# Shaping a minibinder against a T9SS sorting domain

The target is a T9SS type A sorting domain-containing protein from Cytophagales.

Target sequence: MAGASLRVYPNPTPTGQLLLELSGFCTATQLAVLDGLGRVVATKTLPATTGVVTHSLDLPRVATGVYLLRLTKADGAETRRLVRE

Starting binder sequence: MEEFEEMTEEEEEALDRIFAKKLEEFAKTDSPEDLDIFAAFVRMLFLAFPKSAGKVIRKIRKFLEKLEKRLSPERVRAFKEVFEEELRKFEQQ

A model of the two together, with the target as the first chain:
């Protein structure tokens, strides 16, 4: 639980395709992409895993812009910024 | 969400391309939705790049100057009002 890490790349993403590298995410994780109004424009549920796992995320055909990627799990939340070209 | 890092060079270059694309998109339409789209974009820039707010402000102001050459004064005023409202919200934090 402590020591969980998340990497999101590429950022910027010119295509809207992203890789999410998760380590130490011992519980199911809800992933949401938020726009500037707080609206959820994409979601994904990630199962609990052991070790390091990579998931893909393909942003829908949303406008180019800046978004927040929020991961919510039993013990808290993490956020990353995302530039979508 | 306390603190995002300063804007990277890669992010800045991407944002310049995004602004150029949005200029063309907003110049083509007179949709009420465009103001909401712009508001969301400006708000997110301030939320995502608080350590680079000066740069964000300068980029938005340049964008508005370019938009002024493409749209009616009344329409540009609407975009400017949106920006000023979002800037006020950011400065009150």
């Amino acid at each position: 639980m402590a020591g969980a890490s998340l990497r999101v790349y590429p950022n910027p993403t010119p295509t809207g395709q992203l890789l999410l590298e998760l380590s130490g995410f011992c519980t199911a994780t809800q992933l949401a992409v938020l726009d500037g109004l707080g609206r959820v424009v994409a979601t994904k549920t990630l199962p609990a895993t052991t070790g390091v796992v990579t998931h893909s995320l393909d942003l829908p055909r949303v406008a180019t812009g800046v978004y927040l990627l929020r991961l919510t799990k039993a013990d808290g939340a993490e956020t990353r910024r995302l530039v979508r070209e | 969400m306390e603190e995002f890092e300063e804007m990277t060079e890669e992010e800045e270059e991407a944002l310049d391309r995004i602004f150029a694309k949005k200029l063309e998109e907003f110049a083509k339409t007179d949709s009420p939705e465009d103001l909401d789209i712009f508001a969301a974009f400006v708000r997110m820039l301030f939320l995502a790049f608080p350590k680079s707010a000066g740069k964000v402000i300068r980029k938005i102001r340049k964008f508005l100057e370019k938009l002024e050459k493409r749209l009616s004064p009344e329409r540009v005023r609407a975009f400017k009002e949106v920006f000023e409202e979002e800037l006020r919200k950011f400065e009150q934090q």

Nothing here is tested at the bench, so all structures and effects on binding are a model's predictions.

## The first helix and its neighbours

What happens when I18V trims a residue in the binder's first helix that rests against target T64, G65 and E85? The design is expected to be a stronger binder. V18 keeps only T64, while binder K22 settles against T64 and binder R43 hydrogen-bonds to the backbone of target G36. The smaller side chain may let the helices seat more closely. This design becomes the parent sequence, the baseline for comparison.

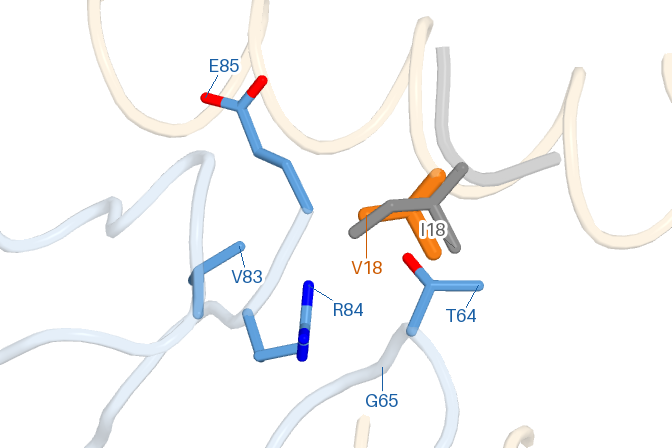
I18V beside target T64, G65 and E85, with the old side chain gray, the new one orange and target residues blue. The close-ups each come from a single predicted structure, whose polar contacts are dashed; the text follows the consensus of the predictions, so the two can differ.

Binder E11 lies against target P12 and forms a salt bridge with target R81, so how does E11Q fare? It ranks far lower. Q11 only grazes R81, and binder E6, V18 and R43 also lose contacts. Glutamine has nearly the shape of glutamate but no charge, which suggests that the salt bridge holds much of the interface in place.

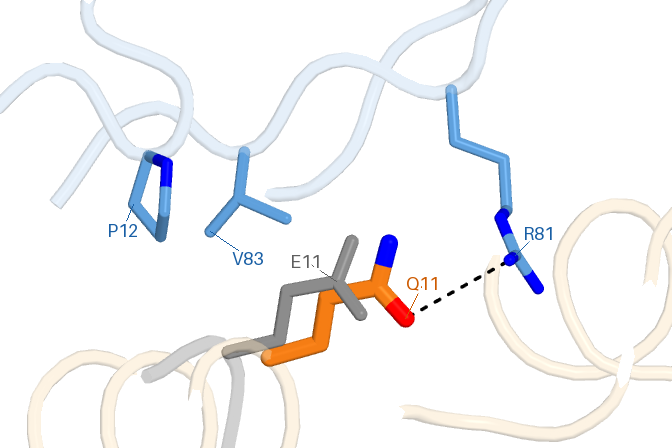
E11Q with target P12, R81 and V83.

What about K22E/L47F, where binder K22 touches target T64 and hydrogen-bonds to its backbone, and binder L47 only brushes target L68? Predicted binding is weaker. F47 now leans on L68, but binder F4 loses that contact, and E22 hardly reaches T64. Glutamate cannot donate lysine's hydrogen bond, and the new ring may displace F4. Either could be responsible.

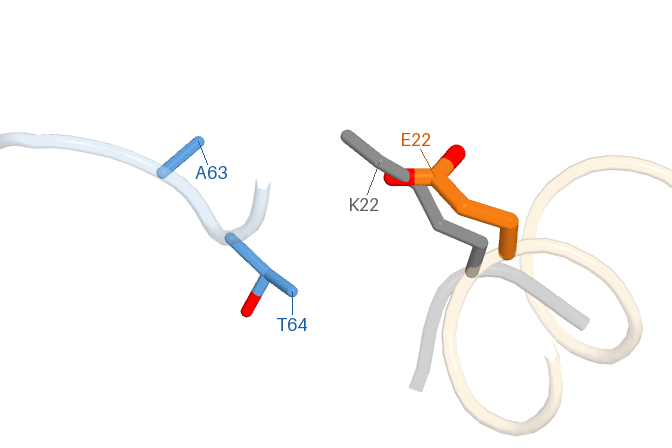
K22E beside target A63 and T64.

## The N-terminal loop and the second helix

Does E3N matter, at a binder loop position with no steady hold on the target? The ranking is about the same. N3 makes no lasting contact either, so this charge appears dispensable, and the parent sequence stays.

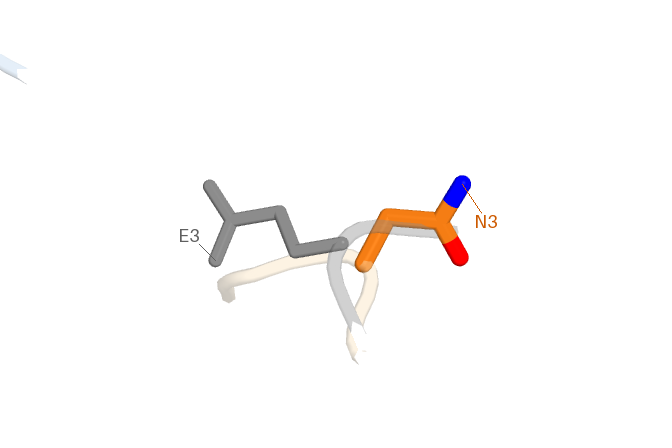
E3N, with no target residue close enough to draw.

Binder E6 hydrogen-bonds to target R81 through its backbone, so what does E6M do? Predicted binding is essentially unchanged. M6 keeps the bond, as makes sense for an interaction that needs only main-chain atoms. The replacement is not kept.

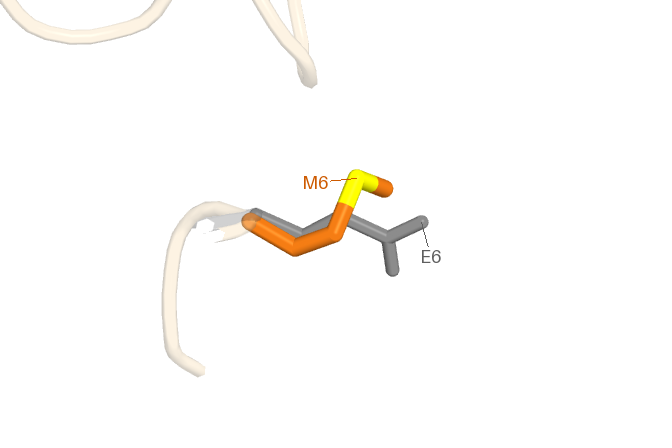
E6M, with no target residue near enough to be shown.

In the second helix, binder A39 has no steady partner, while binder M44 spreads across target D35, G36, V66 and L68. How does A39R/M44A compare? The pair is expected to enhance affinity. Binder R39 reaches target L37, and A44 touches only V66. Elsewhere, binder L15 meets target V83, and binder D36 forms a salt bridge with the target's own R39.

Removing methionine's bulk may let the helix settle, while arginine's long hydrocarbon stem suits a leucine, though this trial cannot divide the credit. Both replacements join I18V in the parent sequence.

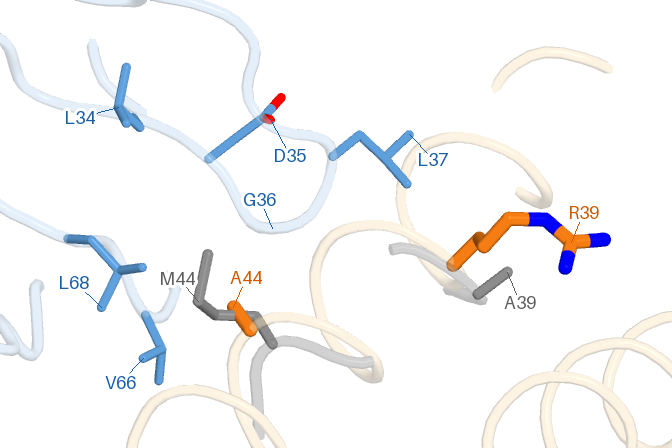
A39R/M44A among target D35, G36, L37, V66 and L68.

What if E5D shortens another binder residue whose backbone hydrogen-bonds to target R81? The design ranks about level with the parent sequence and is set aside. D5 preserves both the bond and the charge, so length seems to matter little here.

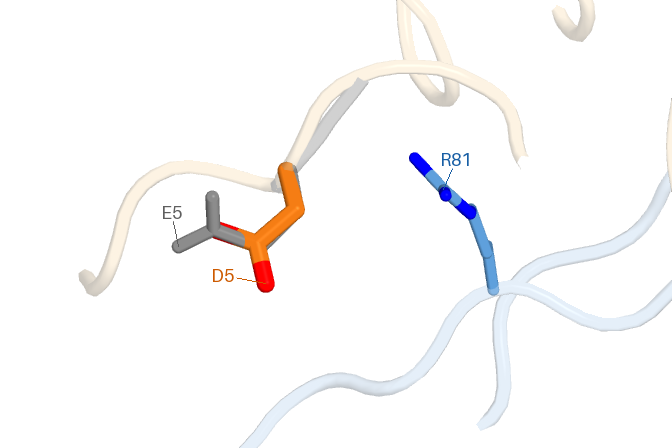
E5D next to target R81.

Binder A40 sits against target L37, so what comes of A40H? It is expected to reduce affinity. H40 retains L37 and adds packing and a hydrogen bond with target D35, while binder K21 no longer rests against target E85. The ring may nudge the binder out of position, although the contacts alone do not explain the decline.

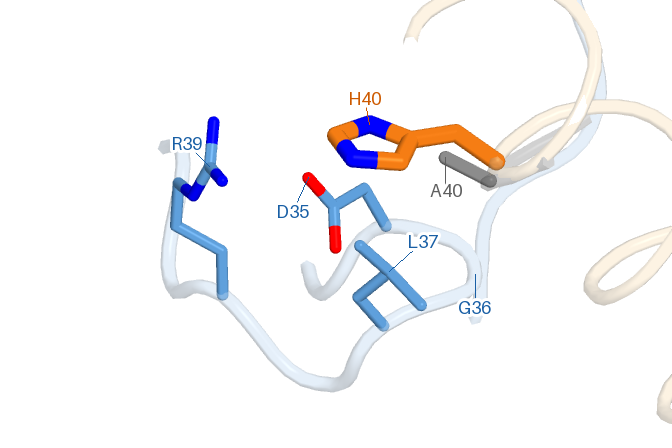
A40H with target D35, G36, L37 and R39.

## Side chains along both helices

Binder R17 forms a salt bridge with target E85, so what follows from R17K? Predicted binding holds steady. K17 makes the same bridge, suggesting that either positive side chain will serve. The parent sequence keeps its arginine.

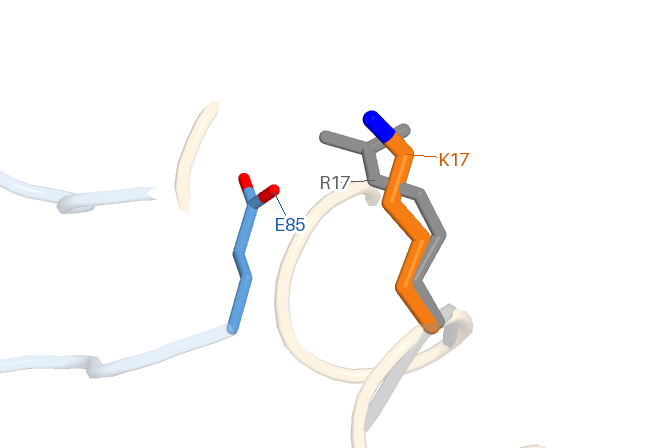
R17K facing target E85.

And how does R39Y fare, given that binder R39 lies along target L37? It ranks about the same and is not adopted. Y39 also covers L37, while binder R43 regains its hydrogen bond to the target G36 backbone and binder L15 leaves target V83. This position apparently does not need a positive charge.

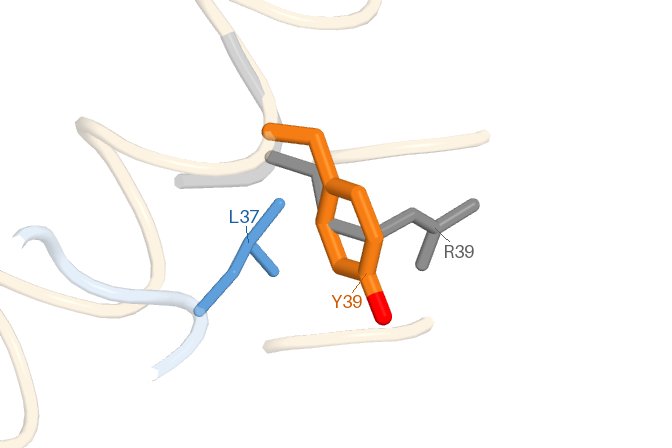
R39Y beside target L37.

What does E11D/R17A do, when binder E11 touches target P12 and pairs with target R81, and binder R17 pairs with target E85? Predicted binding is much weaker, and the model cannot place the binder with confidence. Aspartate may be too short to reach R81, and alanine cannot form a salt bridge. With both changed and no reliable structure, neither can be singled out.

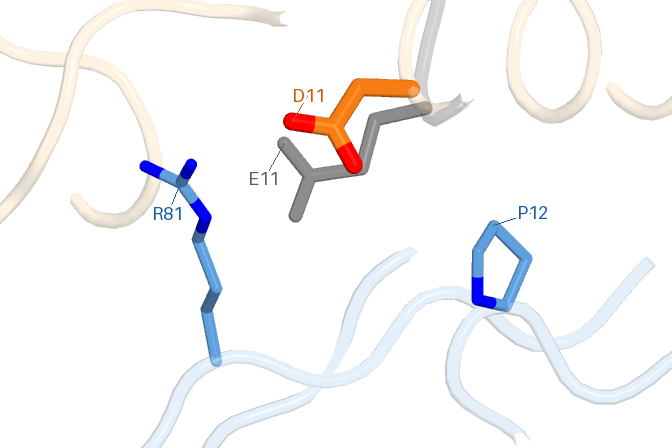
E11D near target P12 and R81, with the variant laid onto the parent sequence's pose.

Binder A44 touches only target V66, so what is the effect of A44K? The design is expected to be a far weaker binder. K44 contacts target D35, G36, V66 and L68, much as methionine did, and hydrogen-bonds to the D35 backbone. Yet the links from binder L15, D36 and R39 to the target, all gained with A39R/M44A, disappear. A long side chain probably props the helix away, and burying a charge beside V66 and L68 may add to the cost.

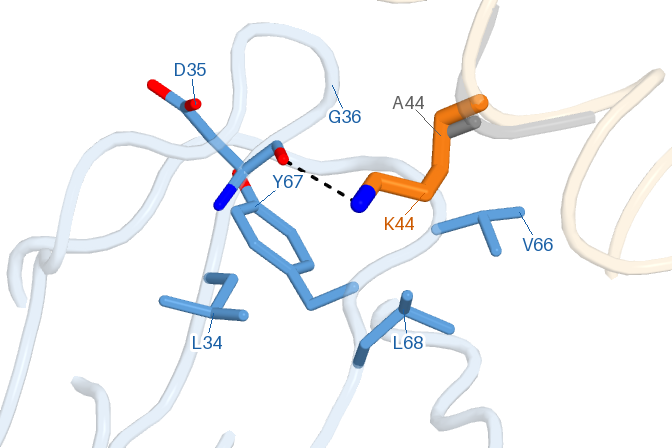
A44K among target D35, G36, V66 and L68.

What happens with A14H, where the binder's alanine nestles between target P12 and E85? It is expected to reduce affinity sharply. H14 keeps only P12, binder E10 and E11 both lose their hold on that proline, and binder L15 loses target V83. The ring seems too large for the space and likely levers the first helix away.

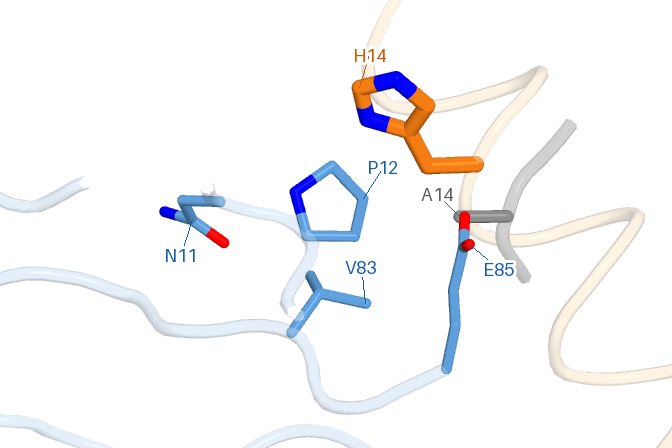
A14H with target N11, P12, V83 and E85.

## The target's strands and flanking loops

Binder F4 lies across target L68, T79, R80 and R81, so how does F4Y compare? Predicted binding is about the same, and the parent sequence stands. Y4 keeps L68, R80 and R81 and hydrogen-bonds to T79. The shared aromatic ring probably does the work, with the new bond perhaps only repaying the hydroxyl's lost contact with water.

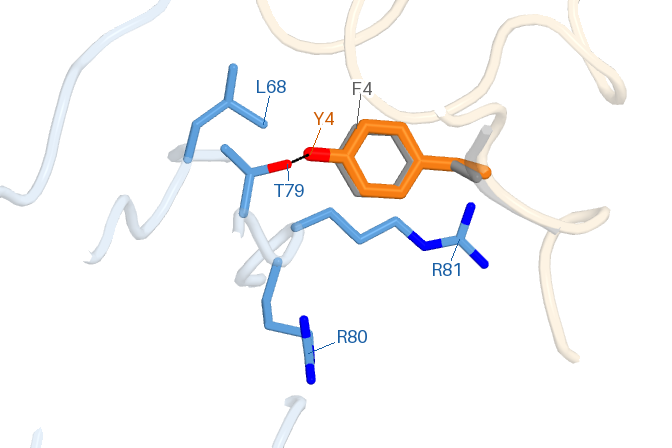
F4Y against target L68, T79, R80 and R81.

What about E10W/R17D, which replaces binder E10, resting on target P12, and binder R17, the salt-bridge partner of target E85? The design ranks far lower. W10 finds no steady contact, and D17 puts a negative charge close to E85. Binder E11, L15 and K21 lose packing as well. Repulsion is a plausible cause, but the tryptophan may share the blame.

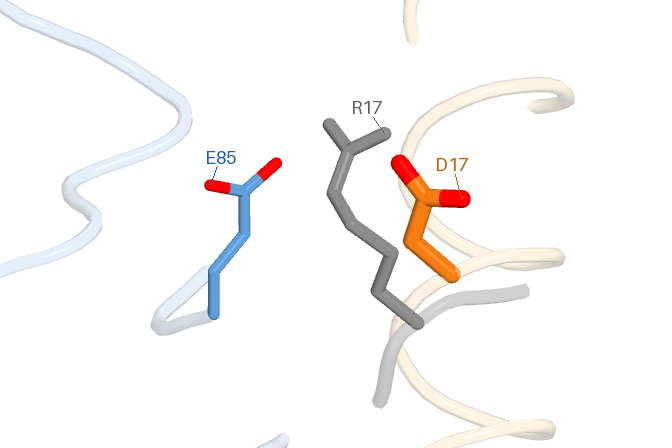
R17D near target E85.

How does E10R/E25D fare, with binder E10 again starting against target P12 and binder E25 just skimming target T64? The ranking hardly moves, and neither replacement is kept. R10 still touches P12, D25 has no steady partner, and binder K21 lets go of target E85. Position 10 seems to accept either charge, perhaps because both side chains offer proline a flexible hydrocarbon stem.

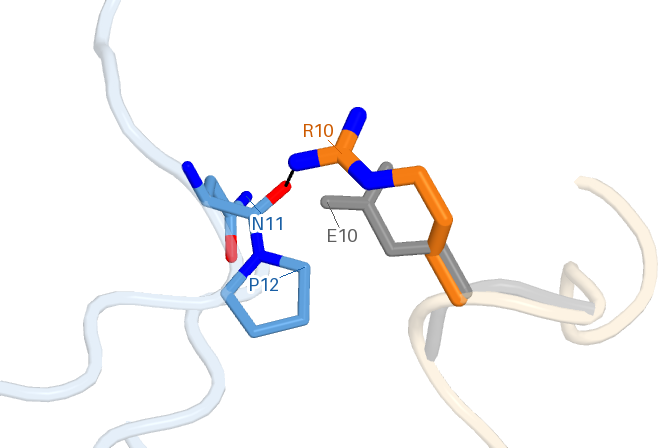
E10R beside target N11 and P12.

Binder E2 has no regular contact and binder A40 touches target L37, so what does E2S/A40P bring? Predicted binding is comparable to that of the parent sequence, which is retained. S2 faintly touches target T79 and P40 stays against L37, although binder D36 loses its salt bridge to target R39. Proline may fit where histidine does not because it is compact.

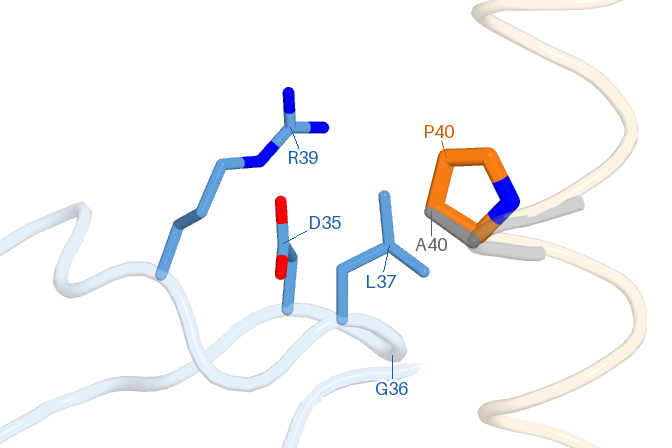
A40P with target D35, G36, L37 and R39.

## What the target asks of a binder

The best design overall carries I18V/A39R/M44A. It ranks far higher than the starting design, and its interface is predicted with confidence.

Final binder sequence: MEEFEEMTEEEEEALDRVFAKKLEEFAKTDSPEDLDIFRAFVRALFLAFPKSAGKVIRKIRKFLEKLEKRLSPERVRAFKEVFEEELRKFEQQ

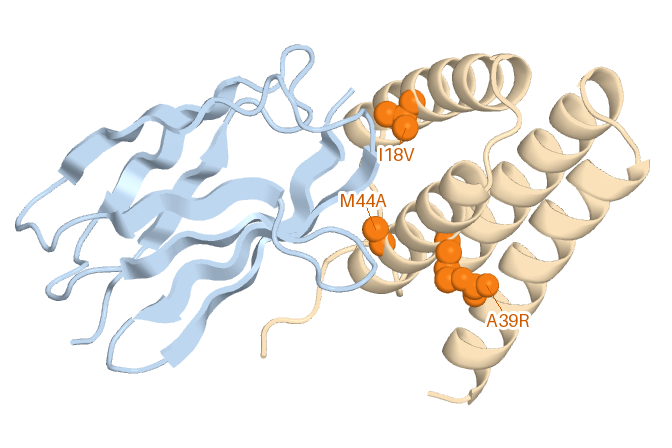
The whole final complex, with the target pale blue, the binder pale orange and the side chains that differ from the start as orange spheres.

The predictions favor complementary charges along the binder's first helix. Glutamate at 11, facing target R81, has the clearest support, since even glutamine is expected to bind far more weakly. Arginine or lysine at 17 suits target E85, and the designs without that positive charge rank far lower, though each carries a second replacement. Lysine at 22, bonded to the target T64 backbone, is worth keeping on similarly indirect evidence.

They also favor small side chains where the helices approach the target closely: alanine at binder 14 by target P12, valine at 18 by T64, alanine or proline at 40 by L37, and alanine at 44 by V66. Larger groups have a place elsewhere, with phenylalanine or tyrosine at binder 4 across target L68 and T79 to R81, and arginine or tyrosine at 39 against L37. Binder F41, A48 and F49 also meet the target's strands but are never varied. Binder positions 3, 5 and 6 tolerate the replacements tried, the last two gripping target R81 through their backbone.

The models argue against removing the charge at binder 11, placing an acid opposite target E85, or adding bulk at binder 14, 40 or 44. A new hydrogen bond is not enough in itself: H40 and K44 each make one, and both designs are expected to be weaker binders.